The target is bacterial glycerol-3-phosphate cytidylyltransferase.

Target sequence: MKTIITYGTFDLFHFGHVRLLARLSEMCDQLIVGVSTDEFNAMKGKAAFFSYEQRSEIIAACKYVSKVIPEQNWQQKSTDIEKFDVDVFAIGDDWEGQFDHLKSQCDVLYLTRTDDISTTEIKNNLAVPA

Starting nanobody sequence: QVQLQESGGGLVQPGGSLRLSCAASGFTVDDYMMSWVRQAPGEGREWVSFIAGPEDPAYYADSVKGRFTIARDNVKNTLYLLMDSLKSDDTAVYYCAKIDMLEDDSARYYWGQGTQVTVSS

Backbone model:
């Protein structure tokens, strides 16, 4: 069984997220998605529009996703790779090189993102009220 | 306003040591992902070292592992790169970076101006 893991906030779930997850699911038998908790996002200086509970519920409903886990801290990636016997850690290629330390545990895949959509762009286009 | 200013570069003999500094303002270095990246003449940028958040271990490119050490000084709000056993291949402009994770989990980089390290053969 080939397992891929990826992490993200996945706020305002959109077709760019769907394409990413679909691409990963074609490469594995089990796709695990770590969804950032509200507490971890606060530590990172960010706030999501949807709560962790809402974002994880949405991701769990995606047909490409096998399992959702909470992402709670920076160190978790190495532990999760061992815990779930992960074969591939996947992340956007804007992070190129930054997770190469994980290569001792599994393959590291840097993915091209979908250029036409982002959560930030959606929020900006919706003119969110103050 | 985010500002990063590198210093400590210079000319050094092979086998020598240098300490690069990256003085930060507009944010606290301990609170953010920080990285060192270098660029040799005629080459693309090469990731050197990365440290994420407080309490996280440091990570290094294979080419520098065991020779370079990344460290933070929260009192001086400064990121360091301690370079030992320098080789001619380490000759490059070294850049400090603050890395922001955006809402779509992409990375946005804030760069310093760079500091030149030259290892004479």
């Amino acid at each position: 069984m080939k397992t891929i893991i990826t992490y993200g906030t996945f706020d305002l779930f959109h077709f760019g997220h769907v394409r990413l997850l679909a691409r990963l699911s074609e490469m594995c038998d089990q796709l695990i998605v770590g969804v950032s908790t509200d507490e971890f996002n606060a530590m990172k200086g960010k706030a999501a529009f949807f709560s962790y509970e809402q974002r994880s519920e949405i991701i769990a409903a995606c047909k490409y996703v096998s399992k959702v886990i909470p992402e709670q801290n920076w160190q978790q990636k190495s532990t999760d790779i061992e815990k779930f016997d992960v074969d591939v850690f996947a992340i956007g290629d804007d992070w190129e090189g930054q997770f190469d330390h994980l290569k001792s545990q599994c393959d590291v895949l840097y993915l091209t993102r979908t250029d036409d959509i982002s959560t930030t762009e959606i929020k900006n286009n919706l003119a969110v009220p103050a | 306003q985010v500002q990063l200013q590198e210093s400590g570069g210079g000319l050094v003999q092979p086998g020598g040591s240098l300490r690069l500094s990256c003085a930060a303002s507009g944010f606290t270095v301990d609170d953010y992902m920080m990285s060192w990246v270098r660029q040799a003449p005629g080459e693309g940028r090469e990731w050197v070292s990365f440290i994420a958040g407080p309490e996280d271990p440091a990570y290094y490119a294979d080419s520098v592992k065991g020779r370079f050490t990344i460290a933070r000084d929260n009192v001086k709000n400064t990121l360091y790169l301690l370079m030992d056993s320098l080789k001619s291949d380490d000759t490059a402009v070294y850049y400090c970076a603050k890395i922001d994770m955006l809402e779509d989990d992409s990375a946005r980089y804030y760069w310093g101006q760079g500091t030149q390290v030259t290892v004479s053969s």

All structures and binding outcomes described here are computational predictions, not measurements.

## Design 1: Met33Asp

The binder's Met33, in the CDR1 loop, rests against the target's Trp74 and Trp95. Replacing it with aspartate is predicted to diminish binding, so the starting sequence remains the current lead. No reliable binding pose emerges, plausibly because a short, charged side chain is a poor partner for two aromatic rings.

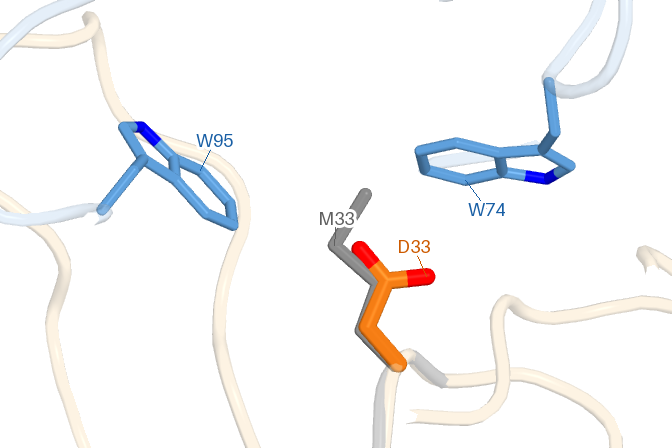
Met33Asp laid onto the earlier pose, with the old side chain in gray, the new one in orange, and target residues Trp74 and Trp95 in blue. Dashes in these pictures mark polar contacts in a single prediction; the discussion ignores those that don't recur across predictions.

## Design 2: Glu103His

In CDR3, Glu103 touches the target's Thr119, hydrogen-bonds to Thr120 and forms a salt bridge with Lys123. With histidine here, the design scores below the current lead and cannot be placed on the target with confidence. Losing the negative charge opposite the lysine is a likely cause.

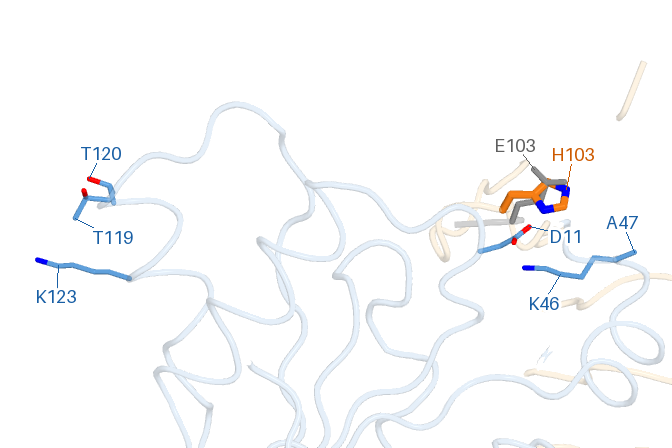
Glu103His with target residues including Lys46, Thr119, Thr120 and Lys123.

## Design 3: Tyr59Thr + Leu102Asn

Tyr59 in CDR2 lies against the target's His101, while Leu102 in CDR3 makes a backbone hydrogen bond to the target's Lys46. The predicted effect of changing both is negative, and the pose is uncertain. Threonine may be too short to replace the tyrosine ring, but either substitution could be responsible.

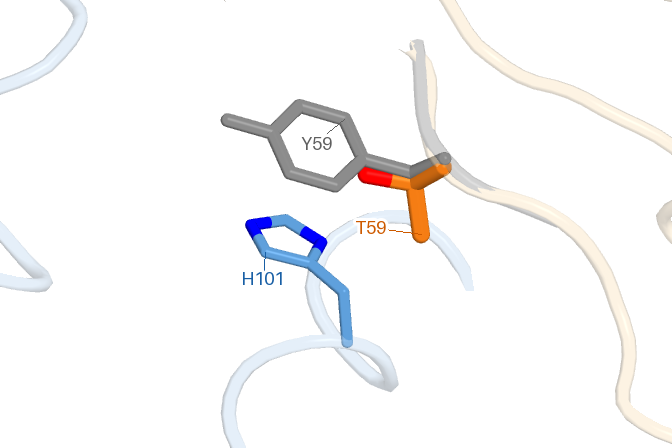
Tyr59Thr overlaid on the earlier pose, beside the target's His101.

## Design 4: Ser106Lys

Ser106 in CDR3 contacts the target's Arg113. The lysine version scores about level with the current lead and is not kept. It touches the target's Asp94 as well as Arg113, while contacts elsewhere come and go: the binder's Met101 reaches target Trp74, for example, but its Leu102 loses the bond to target Lys46. These changes may cancel out.

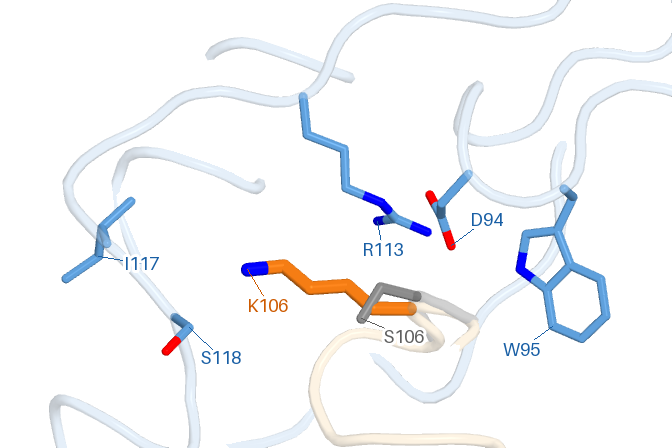
Ser106Lys among target residues including Asp94, Trp95 and Arg113.

## Design 5: Asp105Ile

Asp105 in CDR3 sits against the target's Gly8 and Thr9, hydrogen-bonds to Thr9 and pairs with Lys46. Its backbone also bonds to the target's Trp95 and Arg113. Isoleucine here is predicted to diminish binding. The model finds no dependable pose, probably because a hydrocarbon side chain supplies neither the charge nor the hydrogen-bond acceptors of aspartate.

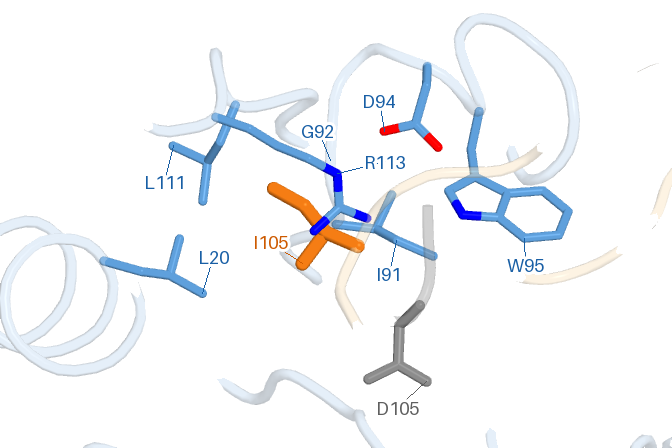
Asp105Ile laid onto the earlier pose, with target residues including Asp94, Trp95 and Arg113.

## Design 6: Tyr59Arg

This time Tyr59, the binder's contact with target His101, changes alone. The design scores below the current lead, and its placement is unresolved. A flexible, positively charged side chain may suit the histidine less well than a flat aromatic ring does.

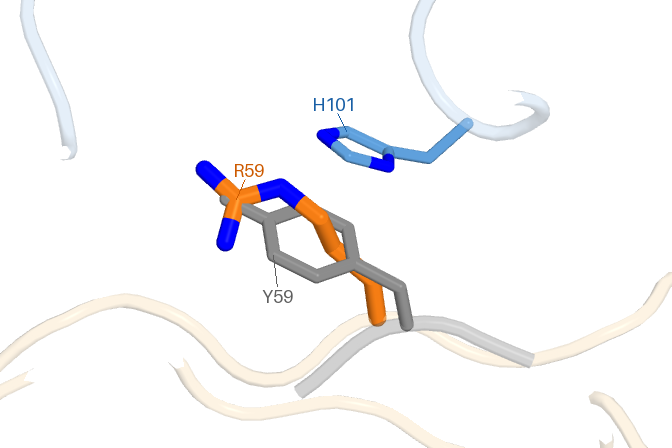
Tyr59Arg next to the target's His101.

## Design 7: Asp104Ser + Asp105His

Asp104 in CDR3 touches the target's Ser118 and bonds through its backbone to Arg113. Its neighbor Asp105 engages the target's Thr9 and Lys46. Replacing both has a negative predicted effect, with no trustworthy pose. Loss of the Asp105 carboxylate could account for this, although the two substitutions cannot be separated here.

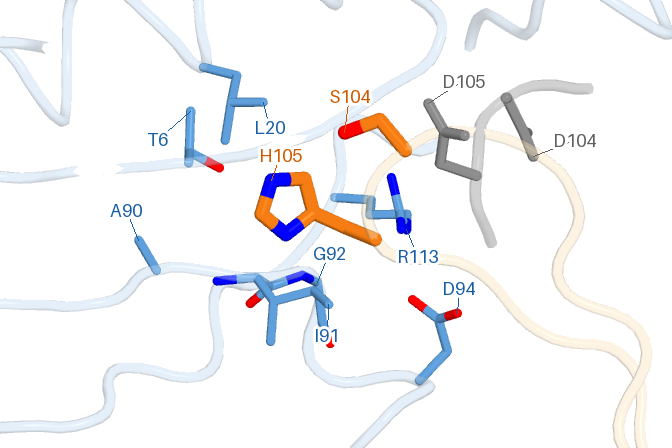
Asp104Ser + Asp105His overlaid on the earlier pose, with target residues including Gly92, Asp94 and Arg113.

## Design 8: Ala52Pro

Ala52 in CDR2 leans on the target's Trp74. Proline is predicted to boost binding, and this design becomes the current lead. Pro52 keeps the tryptophan contact, and the binder's Met101 now touches target Lys46 and Trp74, though its Glu103 leaves target Thr119. Proline restricts the backbone and offers a nonpolar ring, so it may steady the loop against the tryptophan.

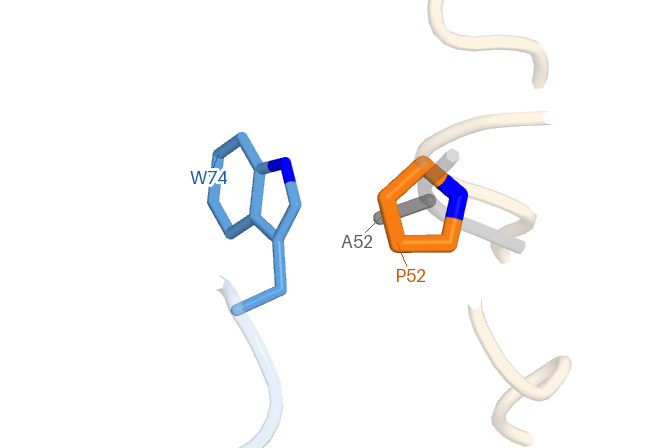
Ala52Pro beside the target's Trp74.

## Design 9: Met101Ile + Ala107Pro

Both positions are in CDR3. Met101 contacts the target's Lys44, Lys46, Trp74 and Trp95. Ala107 rests on the target's Asp94 and Trp95, with a backbone hydrogen bond to Asp94. The pair scores above the current lead, and both substitutions are carried forward.

Ile101 retains all of methionine's partners except Lys46. Pro107 keeps alanine's packing but loses the hydrogen bond. Elsewhere, the binder's Asp105 gains a salt bridge to target Lys44, and its Phe50 meets target His101. Less flexible nonpolar residues may hold CDR3 in a favorable shape, but neither substitution can be credited alone.

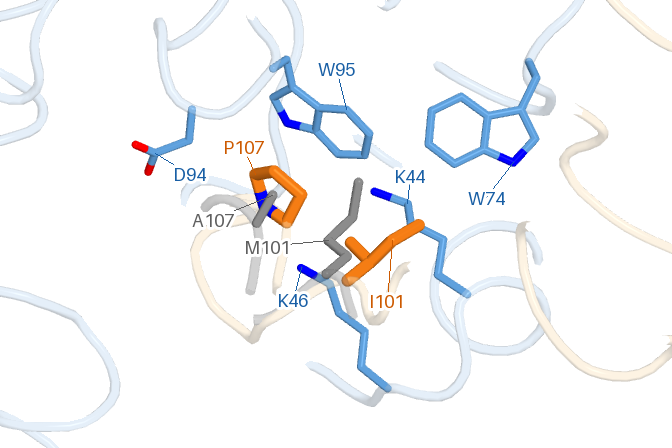
Met101Ile + Ala107Pro with target residues Lys44, Lys46, Trp74, Asp94 and Trp95.

## Design 10: Ser35Asp + Phe50Leu

Ser35 in CDR1 only grazes the target's Gln98, and Phe50 in CDR2 lies against the target's His101. Together the substitutions are predicted to diminish binding. Asp35 gains a hydrogen bond to Gln98, while Leu50 loses the histidine and merely brushes Gln98. The new bond may not repay the lost ring contact or the cost of partly burying a charge.

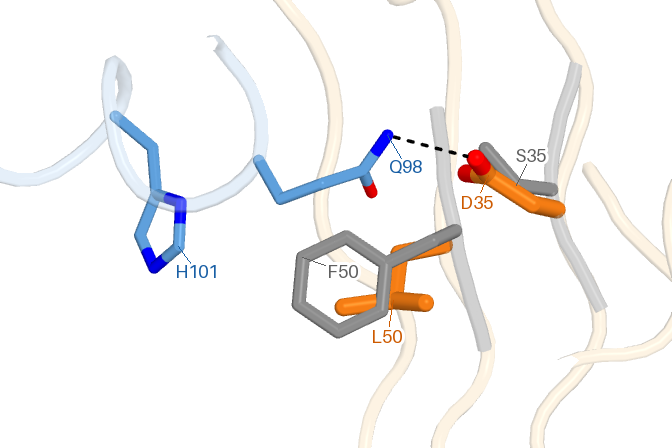
Ser35Asp + Phe50Leu with the target's Gln98 and His101.

## Design 11: Tyr59Lys + Asp105Arg

The binder's Tyr59 contacts target His101, and its Asp105 now pairs with both target Lys44 and Lys46 while still bonding to Thr9. This design scores far below the current lead and has no clear pose. Arginine would bring a bulky positive group toward two lysines, a likely source of repulsion, though losing the tyrosine may contribute too.

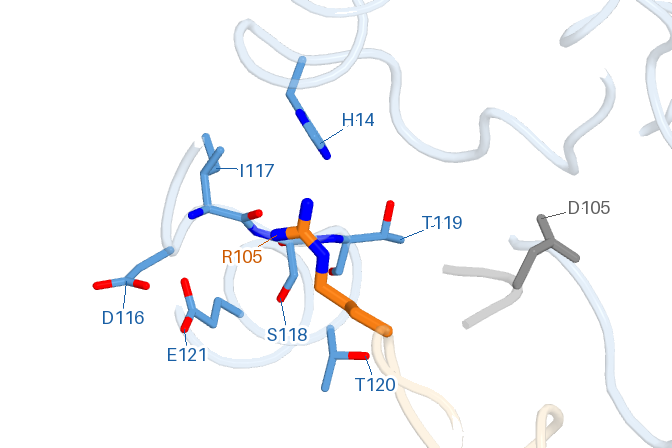
Asp105Arg laid onto the earlier pose, with target residues His14 and Asp116 through Glu121.

## Design 12: Asp105Ser

Here the binder's Asp105, partner of the target's Thr9, Lys44 and Lys46, alone becomes a small polar residue. The predicted effect is strongly negative, and the binder cannot be reliably positioned. Serine is unlikely to clash and can still hydrogen-bond, so the result suggests that this site needs the charge and reach of the carboxylate.

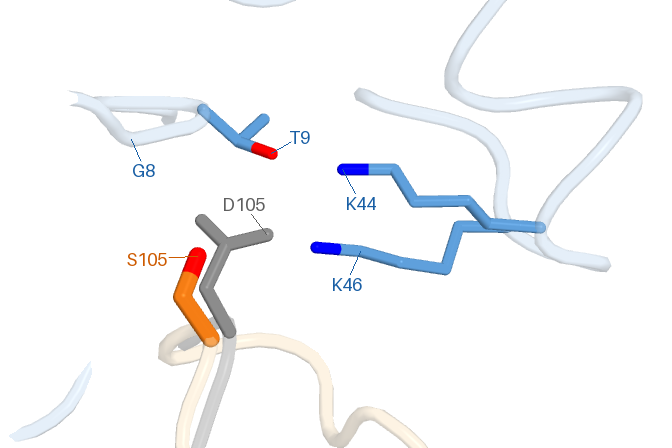
Asp105Ser with target residues Gly8, Thr9, Lys44 and Lys46.

## Design 13: Ile99Thr

Ile99 in CDR3 sits against the target's Trp95. Threonine is predicted to boost binding greatly, making this design the current lead. Thr99 still touches the tryptophan, and the binder's Tyr59 gains a hydrogen bond to the backbone of target Gln75. A smaller, more polar side chain may let the surfaces settle together, but the contacts do not fully explain so large a gain.

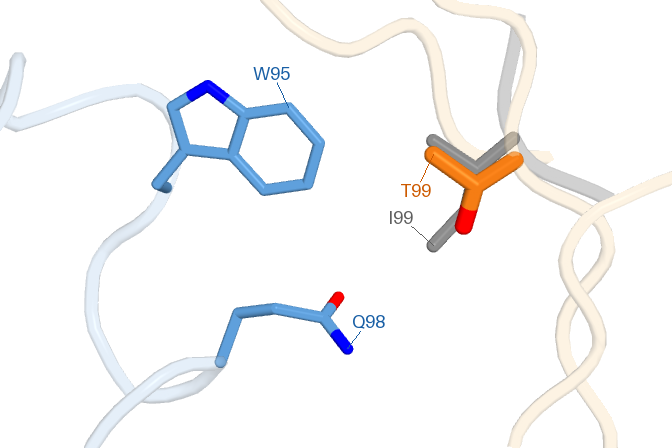
Ile99Thr with the target's Trp95 and Gln98.

## Design 14: Phe50Tyr

This substitution adds a hydroxyl to the CDR2 ring that touches the target's His101. The predicted effect is roughly neutral, and the current lead keeps phenylalanine. Tyr50 contacts target Gln98 and His101 and hydrogen-bonds to the latter. That bond may simply replace ones the same groups would make with water.

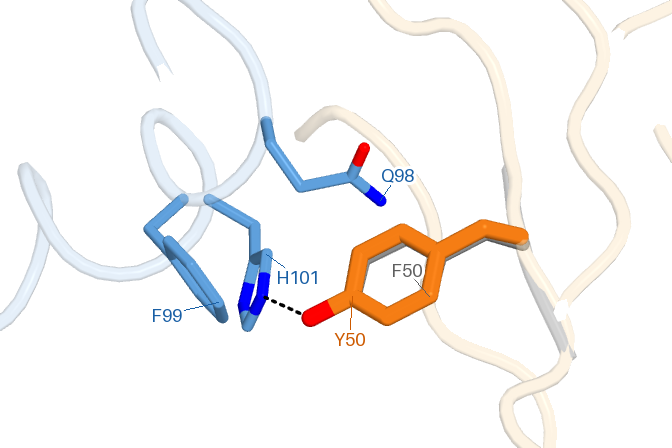
Phe50Tyr with target residues Gln98, Phe99 and His101.

## Design 15: Thr28Asn

Thr28 in CDR1 has no lasting contact with the target. With asparagine, the design scores about the same as the current lead, which stays in place. Asn28 finds no consistent partner either, as might be expected of a polar swap outside the interface.

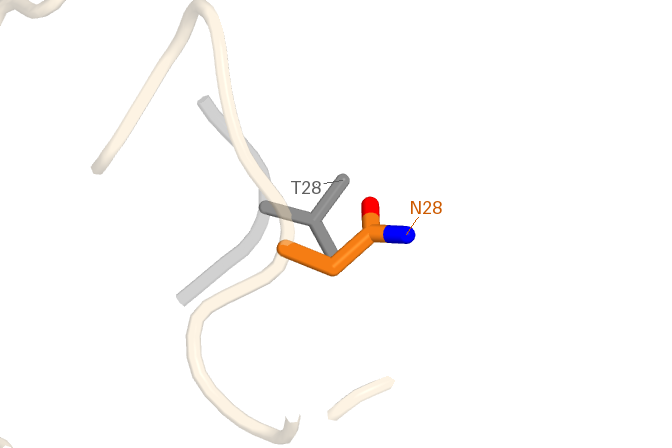
Thr28Asn, with no target residue near enough to draw.

## Design 16: Met33Thr

The binder's Met33 still lies against the target's Trp74 and Trp95. Changing it to threonine is predicted to diminish binding. Thr33 only skims target Trp74 and Gln98 and no longer reaches Trp95. Taken with Met33Asp, this suggests that the position needs a long nonpolar side chain, since even an uncharged short one falls behind.

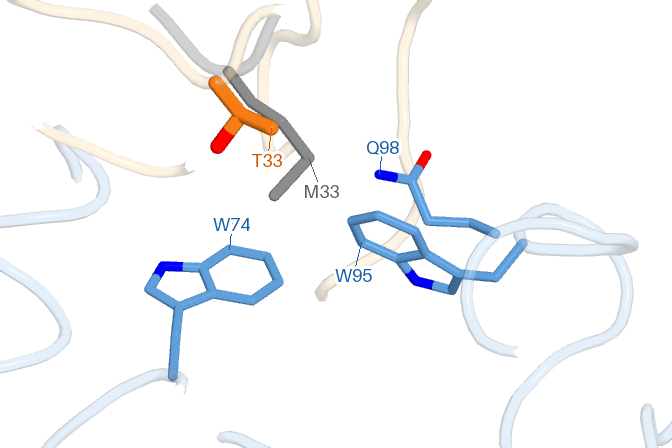
Met33Thr with target residues Trp74, Trp95 and Gln98.

## Design 17: Thr99Val + Glu103His

In the current lead, Thr99 touches target Trp95, while Glu103 has a salt bridge to target Lys123 and a backbone hydrogen bond to target Lys46. The double substitution scores far below that lead and is dropped.

Val99 makes no stable target contact. His103 keeps the backbone bond and touches target Thr119 and Lys123, but a hydrogen bond replaces the salt bridge. The binder's Trp47 loses its bond to target Gln98, its Ile101 leaves target Trp74, and its Phe50 shifts from target His101 to Gln98. Glu103His was unfavorable alone, so the lost charge probably contributes. Valine is about the size of threonine, so the missing hydroxyl could also matter, but this design does not isolate it.

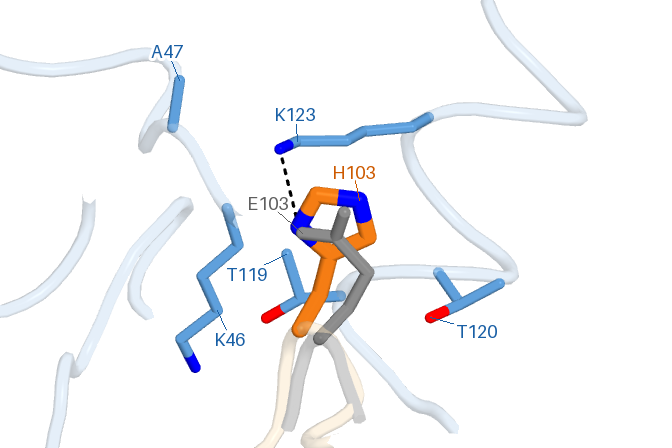
Glu103His with target residues Lys46, Ala47, Thr119, Thr120 and Lys123.

## The overall best design

Design 13 is the best of the series. It carries Ala52Pro + Ile99Thr + Met101Ile + Ala107Pro, scores far above the starting sequence and has a confidently predicted interface.

Final sequence: QVQLQESGGGLVQPGGSLRLSCAASGFTVDDYMMSWVRQAPGEGREWVSFIPGPEDPAYYADSVKGRFTIARDNVKNTLYLLMDSLKSDDTAVYYCAKTDILEDDSPRYYWGQGTQVTVSS

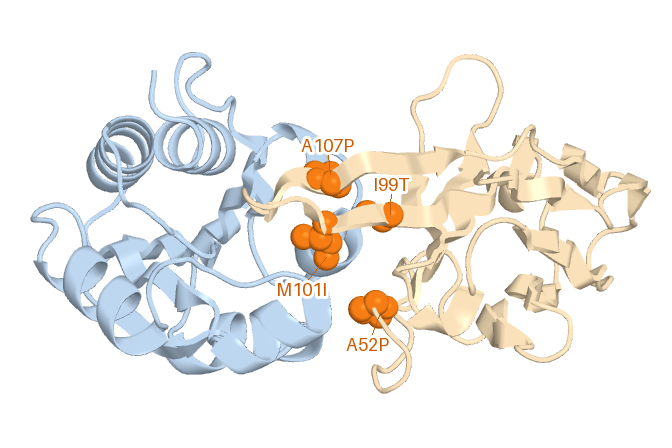
The whole final complex, with the target in pale blue, the binder in pale orange, and side chains that differ from the start as orange spheres.

## What this target wants

The predictions favor acidic CDR3 side chains facing the target's lysines. The clearest case is the binder's Asp105, which engages target Thr9, Lys44 and Lys46: every design that replaces it scores lower. Glutamate is likewise preferred to histidine at binder position 103, opposite target Lys123.

Around the target's Trp74 and Trp95, the predictions favor closely fitting, mostly nonpolar binder residues: a long methionine at 33, proline at 52, a compact threonine at 99, and Ile101 with Pro107, tested only as a pair. Near target His101, they favor aromatic rings, with tyrosine at binder position 59 and either phenylalanine or tyrosine at 50. The binder's framework Trp47 and CDR3 Tyr109 hydrogen-bond to target Gln98 in the final model, but neither is varied.

The changes to avoid, by these predictions, are removing the negative charge at binder position 103 or 105, putting a short polar residue at 33, and trading the ring at 59 for a positive charge. An extra hydrogen bond alone, as at binder position 35 or 50, is no assurance of stronger predicted binding.